The target is a RidA family protein. Its binding site is mostly loops and is rich in acidic side chains, with a small nonpolar patch of valine and proline and an arginine among them.

Target sequence: MRMTSAGITTLNPDSFGPAIAPYSQATVANGFCFVAGQVALDERNDVIAPGDARAQTVAAVERIETILGELNASLEDVVSATVFLTDLEDFAAFNEGWSEKFGDHRPARAAVRADLLLEGLVVEVQAIAALPS

The starting design is a 77-residue minibinder: GALEDLLRAIRKSEEAFEVLFKKYSRKIRKIAEASEGELSEEEKRRRIAEALDRYLKNVNYVIRVLARYVNEYLASQ

Binder helix 1 pairs Lys23, Lys27 and Lys30 with target Asp90, Asp87 and Glu89, respectively. Helix 2 sets Tyr61 against target Val47 and Pro50, then runs past target Asp46 and Arg44. All structures here are predicted, and every binding outcome is computed from their interfaces rather than measured. Each design mutates the incumbent, the best binder so far, and its mutations carry forward only if it takes over.

## Design 1: Y61H, V65Y

Binder Tyr61 hydrogen-bonds to the backbone of target Val47 and rests against Val47, Pro50 and Glu119, while binder Val65 touches target Asp46. Under Y61H and V65Y, the interface is predicted to become far weaker. The variant cannot be placed reliably on the target. A smaller ring at 61 or crowding at 65 could be responsible.

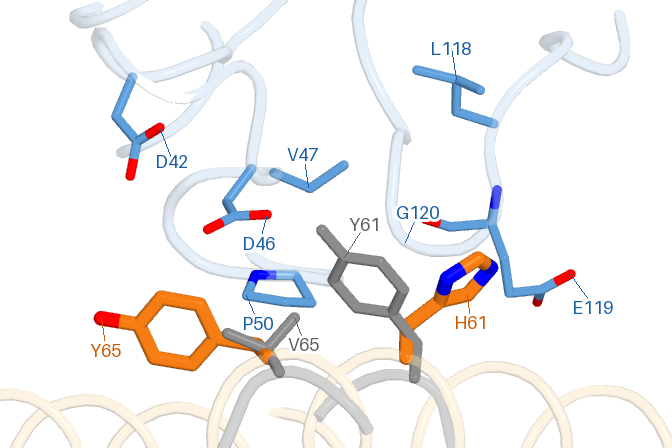
Y61H and V65Y are overlaid on the earlier pose near target Asp46, Val47 and Pro50, with old side chains gray, new ones orange and target residues blue. Only one of the repeated predictions is pictured each time, with dashes for its possible hydrogen bonds; only those that persist from model to model count as bonds in the text.

## Design 2: Y69L, E72D

Binder Tyr69 lies against target Arg44, and binder Glu72 forms a salt bridge with it. When Y69L and E72D are applied, modelled contact with the target weakens. Leu69 only grazes the arginine, Asp72 has no lasting partner, and binder Asn58 and Val65 lose contacts too. The shorter side chains probably lack the reach.

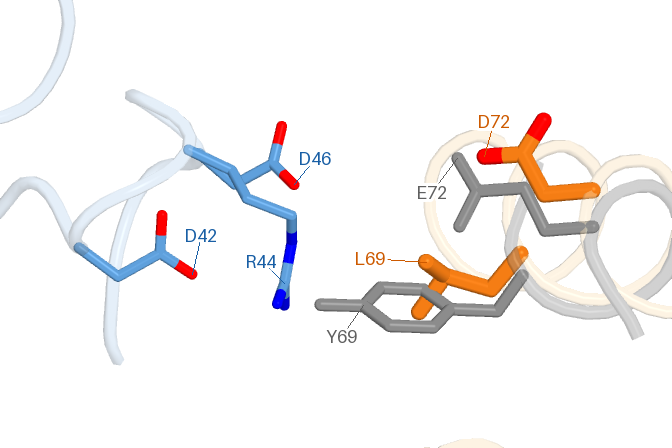
Y69L and E72D appear beside target Arg44 and Asp46.

## Design 3: R68Y, E72W

Binder Arg68 pairs with target Asp46, close to the like-charged Arg44 that binder Glu72 engages. The short version for R68Y and E72W: worse predicted binding. Neither aromatic holds a contact, and new hydrogen bonds from binder Arg54 and Tyr69 apparently fail to make up for the lost salt bridges.

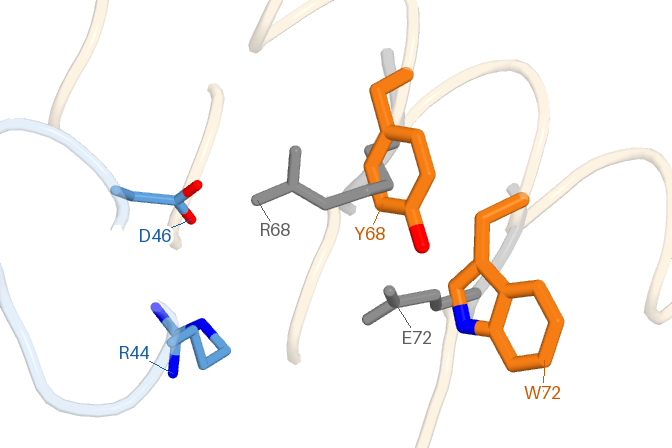
R68Y and E72W are shown with target Arg44 and Asp46.

## Design 4: K57Y, R68Q, Y69K

Binder Lys57 brushes target Glu119, while binder Arg68 and Tyr69 engage target Asp46 and Arg44. The predicted affinity of this variant, set against the incumbent, comes out far behind. No dependable binding arrangement emerges. Plausibly, Gln68 gives up a charge pair while Lys69 brings positive charge toward the target arginine.

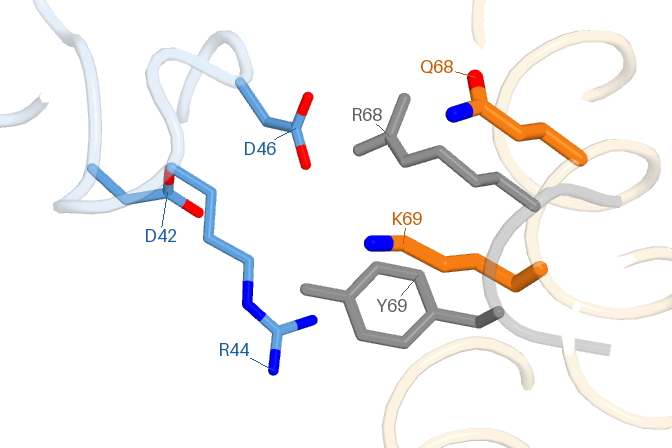
Y69K and R68Q are drawn with target Asp42, Arg44 and Asp46.

## Design 5: K27D, Y61L

Binder Lys27 forms a salt bridge with target Asp87, and binder Tyr61 covers the nonpolar patch. Against the target, the K27D and Y61L variant is expected to perform worse than the incumbent. Asp27 sits near target Glu89, where repulsion is likely. Leu61 still meets target Pro50 and Glu119 but loses Val47, hydrogen bond included. Either change could account for the decline.

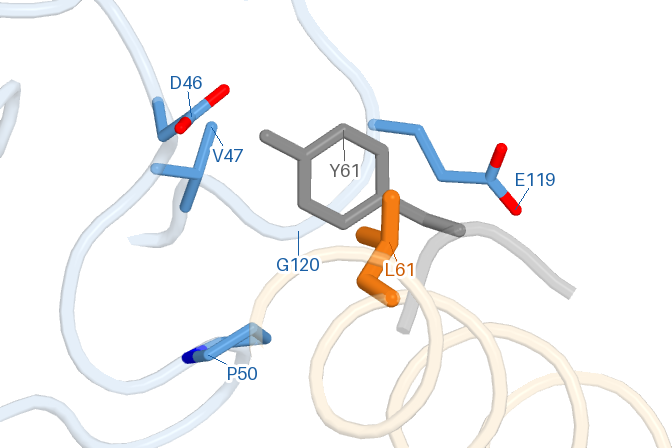
Y61L is shown among target Val47, Pro50 and Glu119.

## Design 6: A16V, L20I, R68K

Binder Ala16 and Leu20 skim the target loop at Pro50, and binder Arg68 pairs with target Asp46. Under A16V, L20I and R68K, the computed interface becomes much weaker. The binder's placement is uncertain, so contacts offer no explanation. The mutations look conservative, but beta-branched valine and isoleucine suit helices less well, and lysine lacks arginine's broad hydrogen-bonding head.

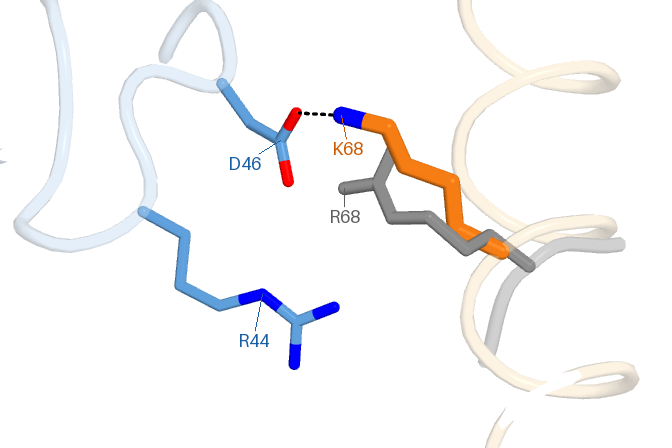
R68K appears with target Arg44 and Asp46.

## Design 7: E72L

Binder Glu72 makes a salt bridge to target Arg44. When E72L is applied, predicted binding stays about the same. Leu72 finds no regular partner, and binder Val65 slips off target Asp46. The bridge seems dispensable, perhaps because binder Arg68 also ceases to crowd the target arginine. The starting design remains the incumbent.

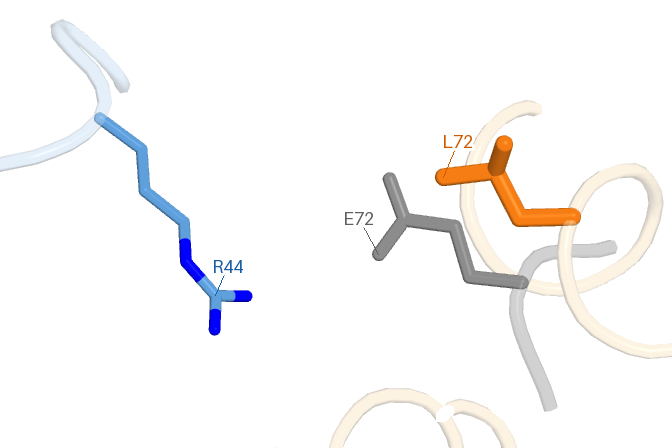
E72L is drawn beside target Arg44.

## Design 8: K30R, R54K

Binder Lys30 pairs with target Glu89, while binder Arg54 has no consistent contact. The short version for K30R and R54K: better expected binding, so both carry forward. Arg30 keeps the same salt bridge, Lys54 remains unengaged, and binder Asn58 loses its hydrogen bond to the backbone of target Gly120. These contacts do not explain the gain.

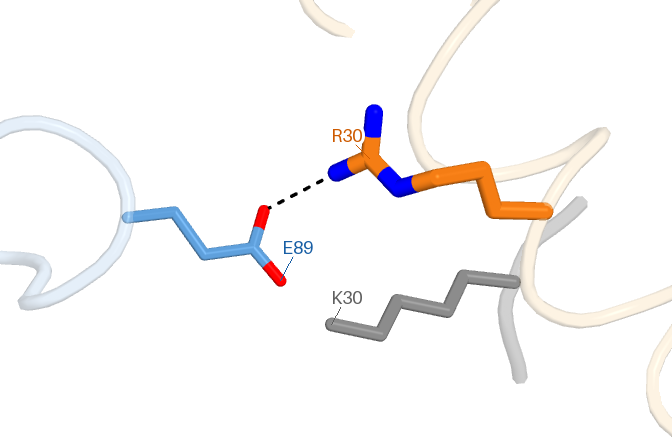
K30R is shown with target Glu89.

## Design 9: G37E

Gly37 lies in the loop between the binder's helices, clear of the target. The computed affinity of the G37E variant comes out roughly even with the incumbent's. Glu37 also makes no contact, which probably explains the indifference, and it is not kept.

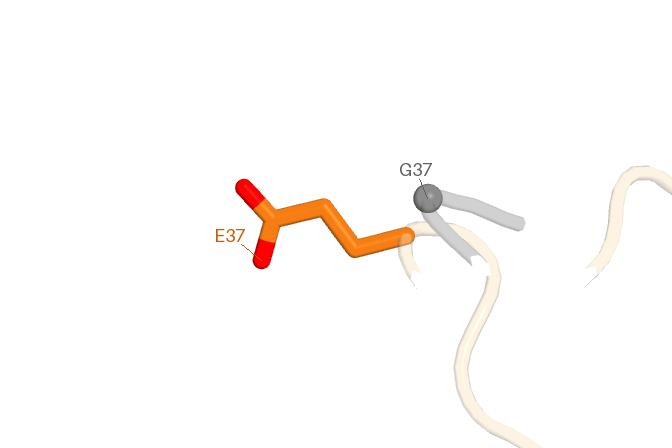
G37E is shown with no target residue near enough to draw.

## Design 10: N58T

Binder Asn58 now makes only glancing contact with target Pro50, Gly51 and Gly120. Against the target, the N58T variant is predicted to perform better, and it becomes the incumbent. Thr58 settles against Pro50, its methyl group plausibly suiting the nonpolar ring. Target Glu119 also trades a salt bridge with binder Arg64 for one with Lys54, and gains packing from binder Lys57 and Tyr61, so some of the benefit may be indirect.

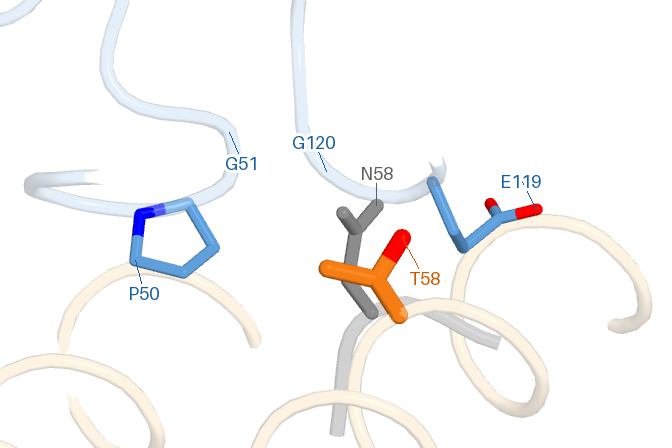
N58T appears among target Pro50, Gly51, Glu119 and Gly120.

## Design 11: L20Y, E72Q

Binder Leu20 lightly touches target Pro50 and Gly51, and binder Glu72 pairs with target Arg44. Under L20Y and E72Q, the interface is expected to become far weaker. Tyr20 presses on both loop residues and hydrogen-bonds to the Pro50 backbone, but Gln72 disengages and binder Lys27 loses a bridge to target Glu89. Since E72L is tolerated in an earlier background, suspicion falls on tyrosine's bulk, despite its added contacts.

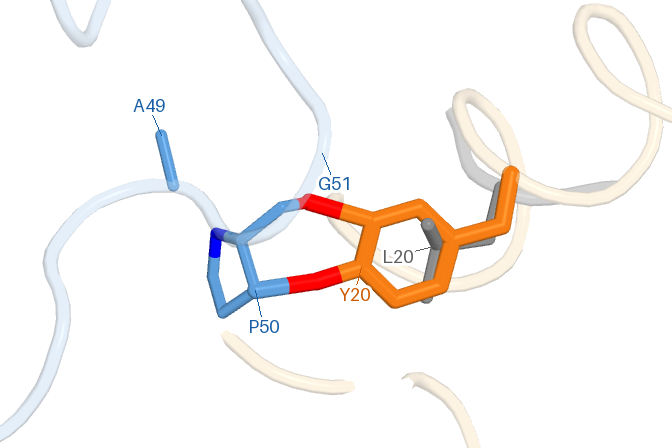
L20Y is drawn with target Ala49, Pro50 and Gly51.

## Design 12: V19T, R30W, Y61K

Binder Val19 leans on target Asp52, binder Arg30 pairs with target Glu89, and binder Tyr61 occupies the nonpolar patch. When V19T, R30W and Y61K are applied, modelled binding weakens sharply. The complex has no trustworthy geometry. Losing the tyrosine ring is a plausible cause, though the other mutations may contribute.

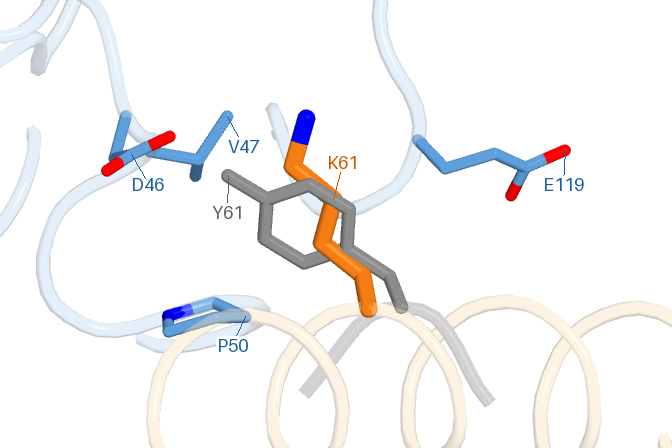
Y61K is shown with target Val47, Pro50 and Glu119.

## Design 13: Y61H, Y69F

Both binder tyrosines combine packing with hydrogen bonding, Tyr61 to the backbone of target Val47 and Tyr69 to target Arg44. The short version for Y61H and Y69F: far worse predicted binding. His61 retains only target Glu119, while Phe69 stays against Arg44 without the hydrogen bond. Uncovering Val47 and Pro50 may be the larger cost, consistent with the earlier design containing Y61H.

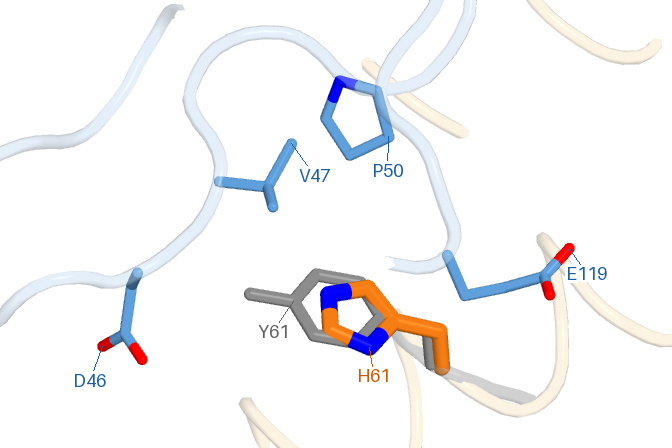
Y61H appears beside target Val47, Pro50 and Glu119.

## Design 14: K27Q, V62L, Y69K

Binder Lys27 bridges target Asp87 and Glu89, while binder Val62 and Tyr69 rest on target Pro50 and Arg44, respectively. This variant's expected affinity falls far behind the incumbent's. Gln27 reaches the same acids through hydrogen bonds, Leu62 keeps Pro50, and Lys69 leaves Arg44 to graze target Asp46. Binder Lys54 also loses its salt bridge. Reduced charge pairing and the missing aromatic contact may both matter.

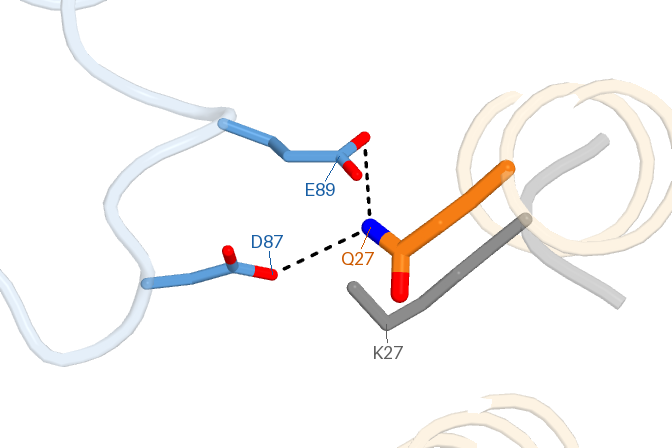
K27Q is drawn with target Asp87 and Glu89.

## Design 15: R30K

Binder Arg30, paired with target Glu89, reverts to lysine. Against the target, the R30K variant is predicted to perform on par with the incumbent. Lys30 holds no stable contact, suggesting that this bridge adds little here and cautioning against crediting K30R alone for the earlier gain. Arg30 stays.

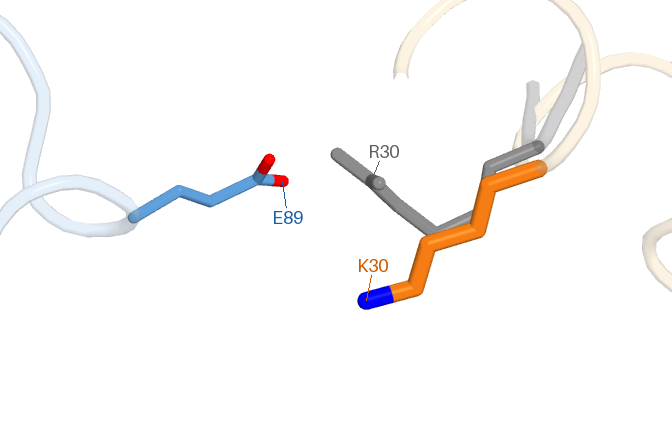
R30K is shown beside target Glu89.

## Design 16: R30N, T58E, Y61N

Binder Arg30 pairs with target Glu89, and binder Thr58 and Tyr61 share target Pro50. Under R30N, T58E and Y61N, the predicted interface becomes far weaker. No convincing bound position is found. The polar replacements probably cover the proline poorly, and Glu58 may be repelled by target Glu119.

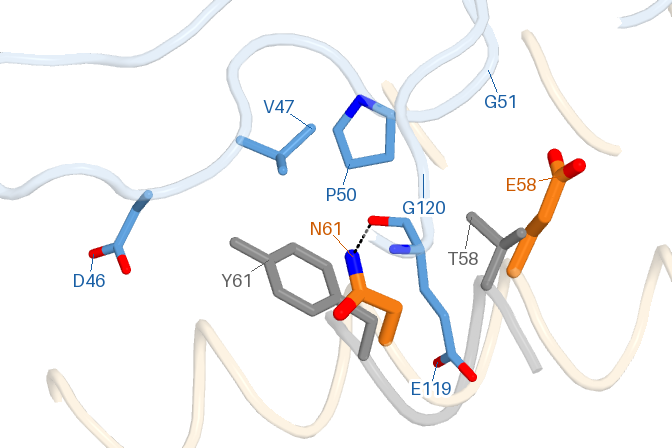
Y61N and T58E appear with target Val47, Pro50, Gly51 and Glu119.

## Design 17: Y61F, V62A, E72R

Binder Tyr61 hydrogen-bonds to target Val47, while binder Val62 and Glu72 meet target Pro50 and Arg44. When Y61F, V62A and E72R are applied, contact with the target is predicted to weaken greatly. The binder shifts, and Phe61 still covers the patch but has no hydroxyl for the hydrogen bond. Ala62 keeps Pro50, and Arg72 pairs with target Asp46 while approaching the like-charged Arg44. The lost bond, reduced bulk and repulsion are all possible causes.

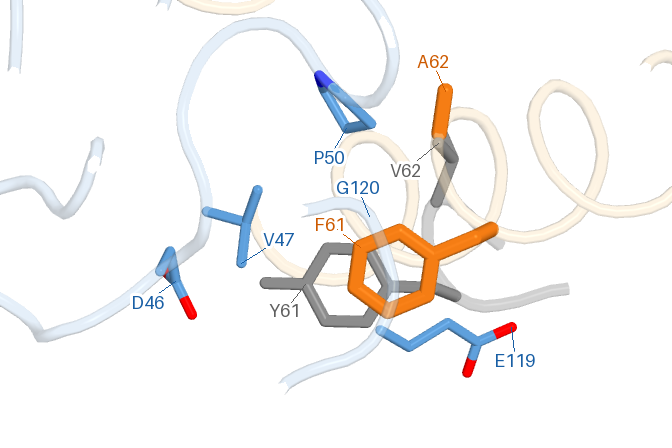
Y61F and V62A are drawn among target Val47, Pro50, Glu119 and Gly120.

## Design 18: L7Q, R45E, N60A

Binder Leu7, Arg45 and Asn60 have no sustained contact with the target. The predicted affinity of the L7Q, R45E and N60A variant comes out ahead, making it the incumbent. The new residues stay off the interface too, and binder Lys57 loses its packing against target Glu119, so contacts leave the gain unexplained. Alanine's preference for helices might help, but no design isolates it.

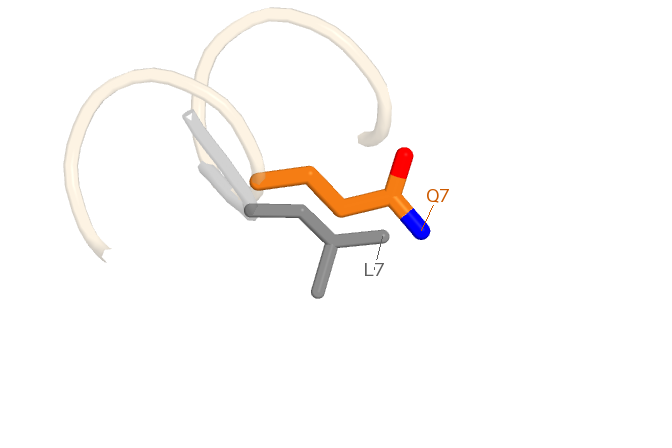
L7Q is shown with no target residue within drawing range.

## What the predictions favor

The best design carries L7Q, K30R, R45E, R54K, N58T and N60A. Its interface is confidently modelled, and its predicted binding is far better than the starting design's.

Final sequence: GALEDLQRAIRKSEEAFEVLFKKYSRKIRRIAEASEGELSEEEKERRIAEALDKYLKTVAYVIRVLARYVNEYLASQ

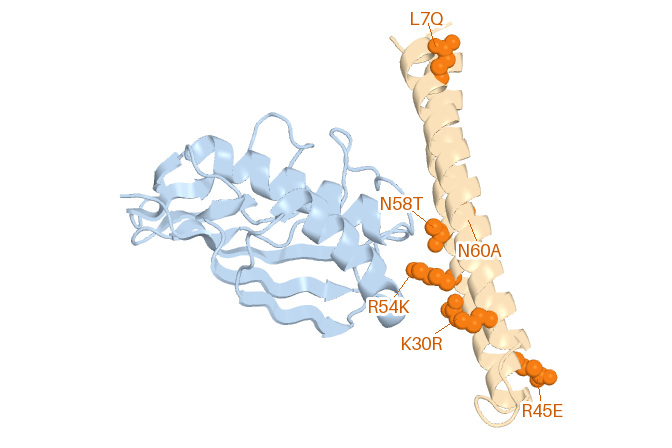
The final complex shows the target in pale blue and the binder in pale orange, with side chains changed from the start as orange spheres.

The predictions favor an interface centered on binder Tyr61, whose ring covers target Val47 and Pro50 while it hydrogen-bonds to the Val47 backbone. Every design replacing it fares worse, although each includes other mutations. Beside it, compact Thr58 and Val62 fit against the proline, and N58T is the only improvement traced to a single mutation.

Around that center, the favored binder offers positive side chains to the target's acids: Lys23 to Asp90, Lys27 to Asp87 and Glu89, Lys54 to Glu119, and Arg68 to Asp46. It also keeps Tyr69 against target Arg44. Support for these comes from modelled contacts and combined mutations, and Lys23 is never varied. Binder positions 30 and 72 look more forgiving, accepting lysine and leucine, respectively.

The predictions argue against replacing binder Tyr61, Arg68 or Tyr69, removing the positive charge at 27, or adding bulk at 20. They also favor judging the whole interface, since a design can gain contacts and still fall behind, or improve through residues that do not touch the target.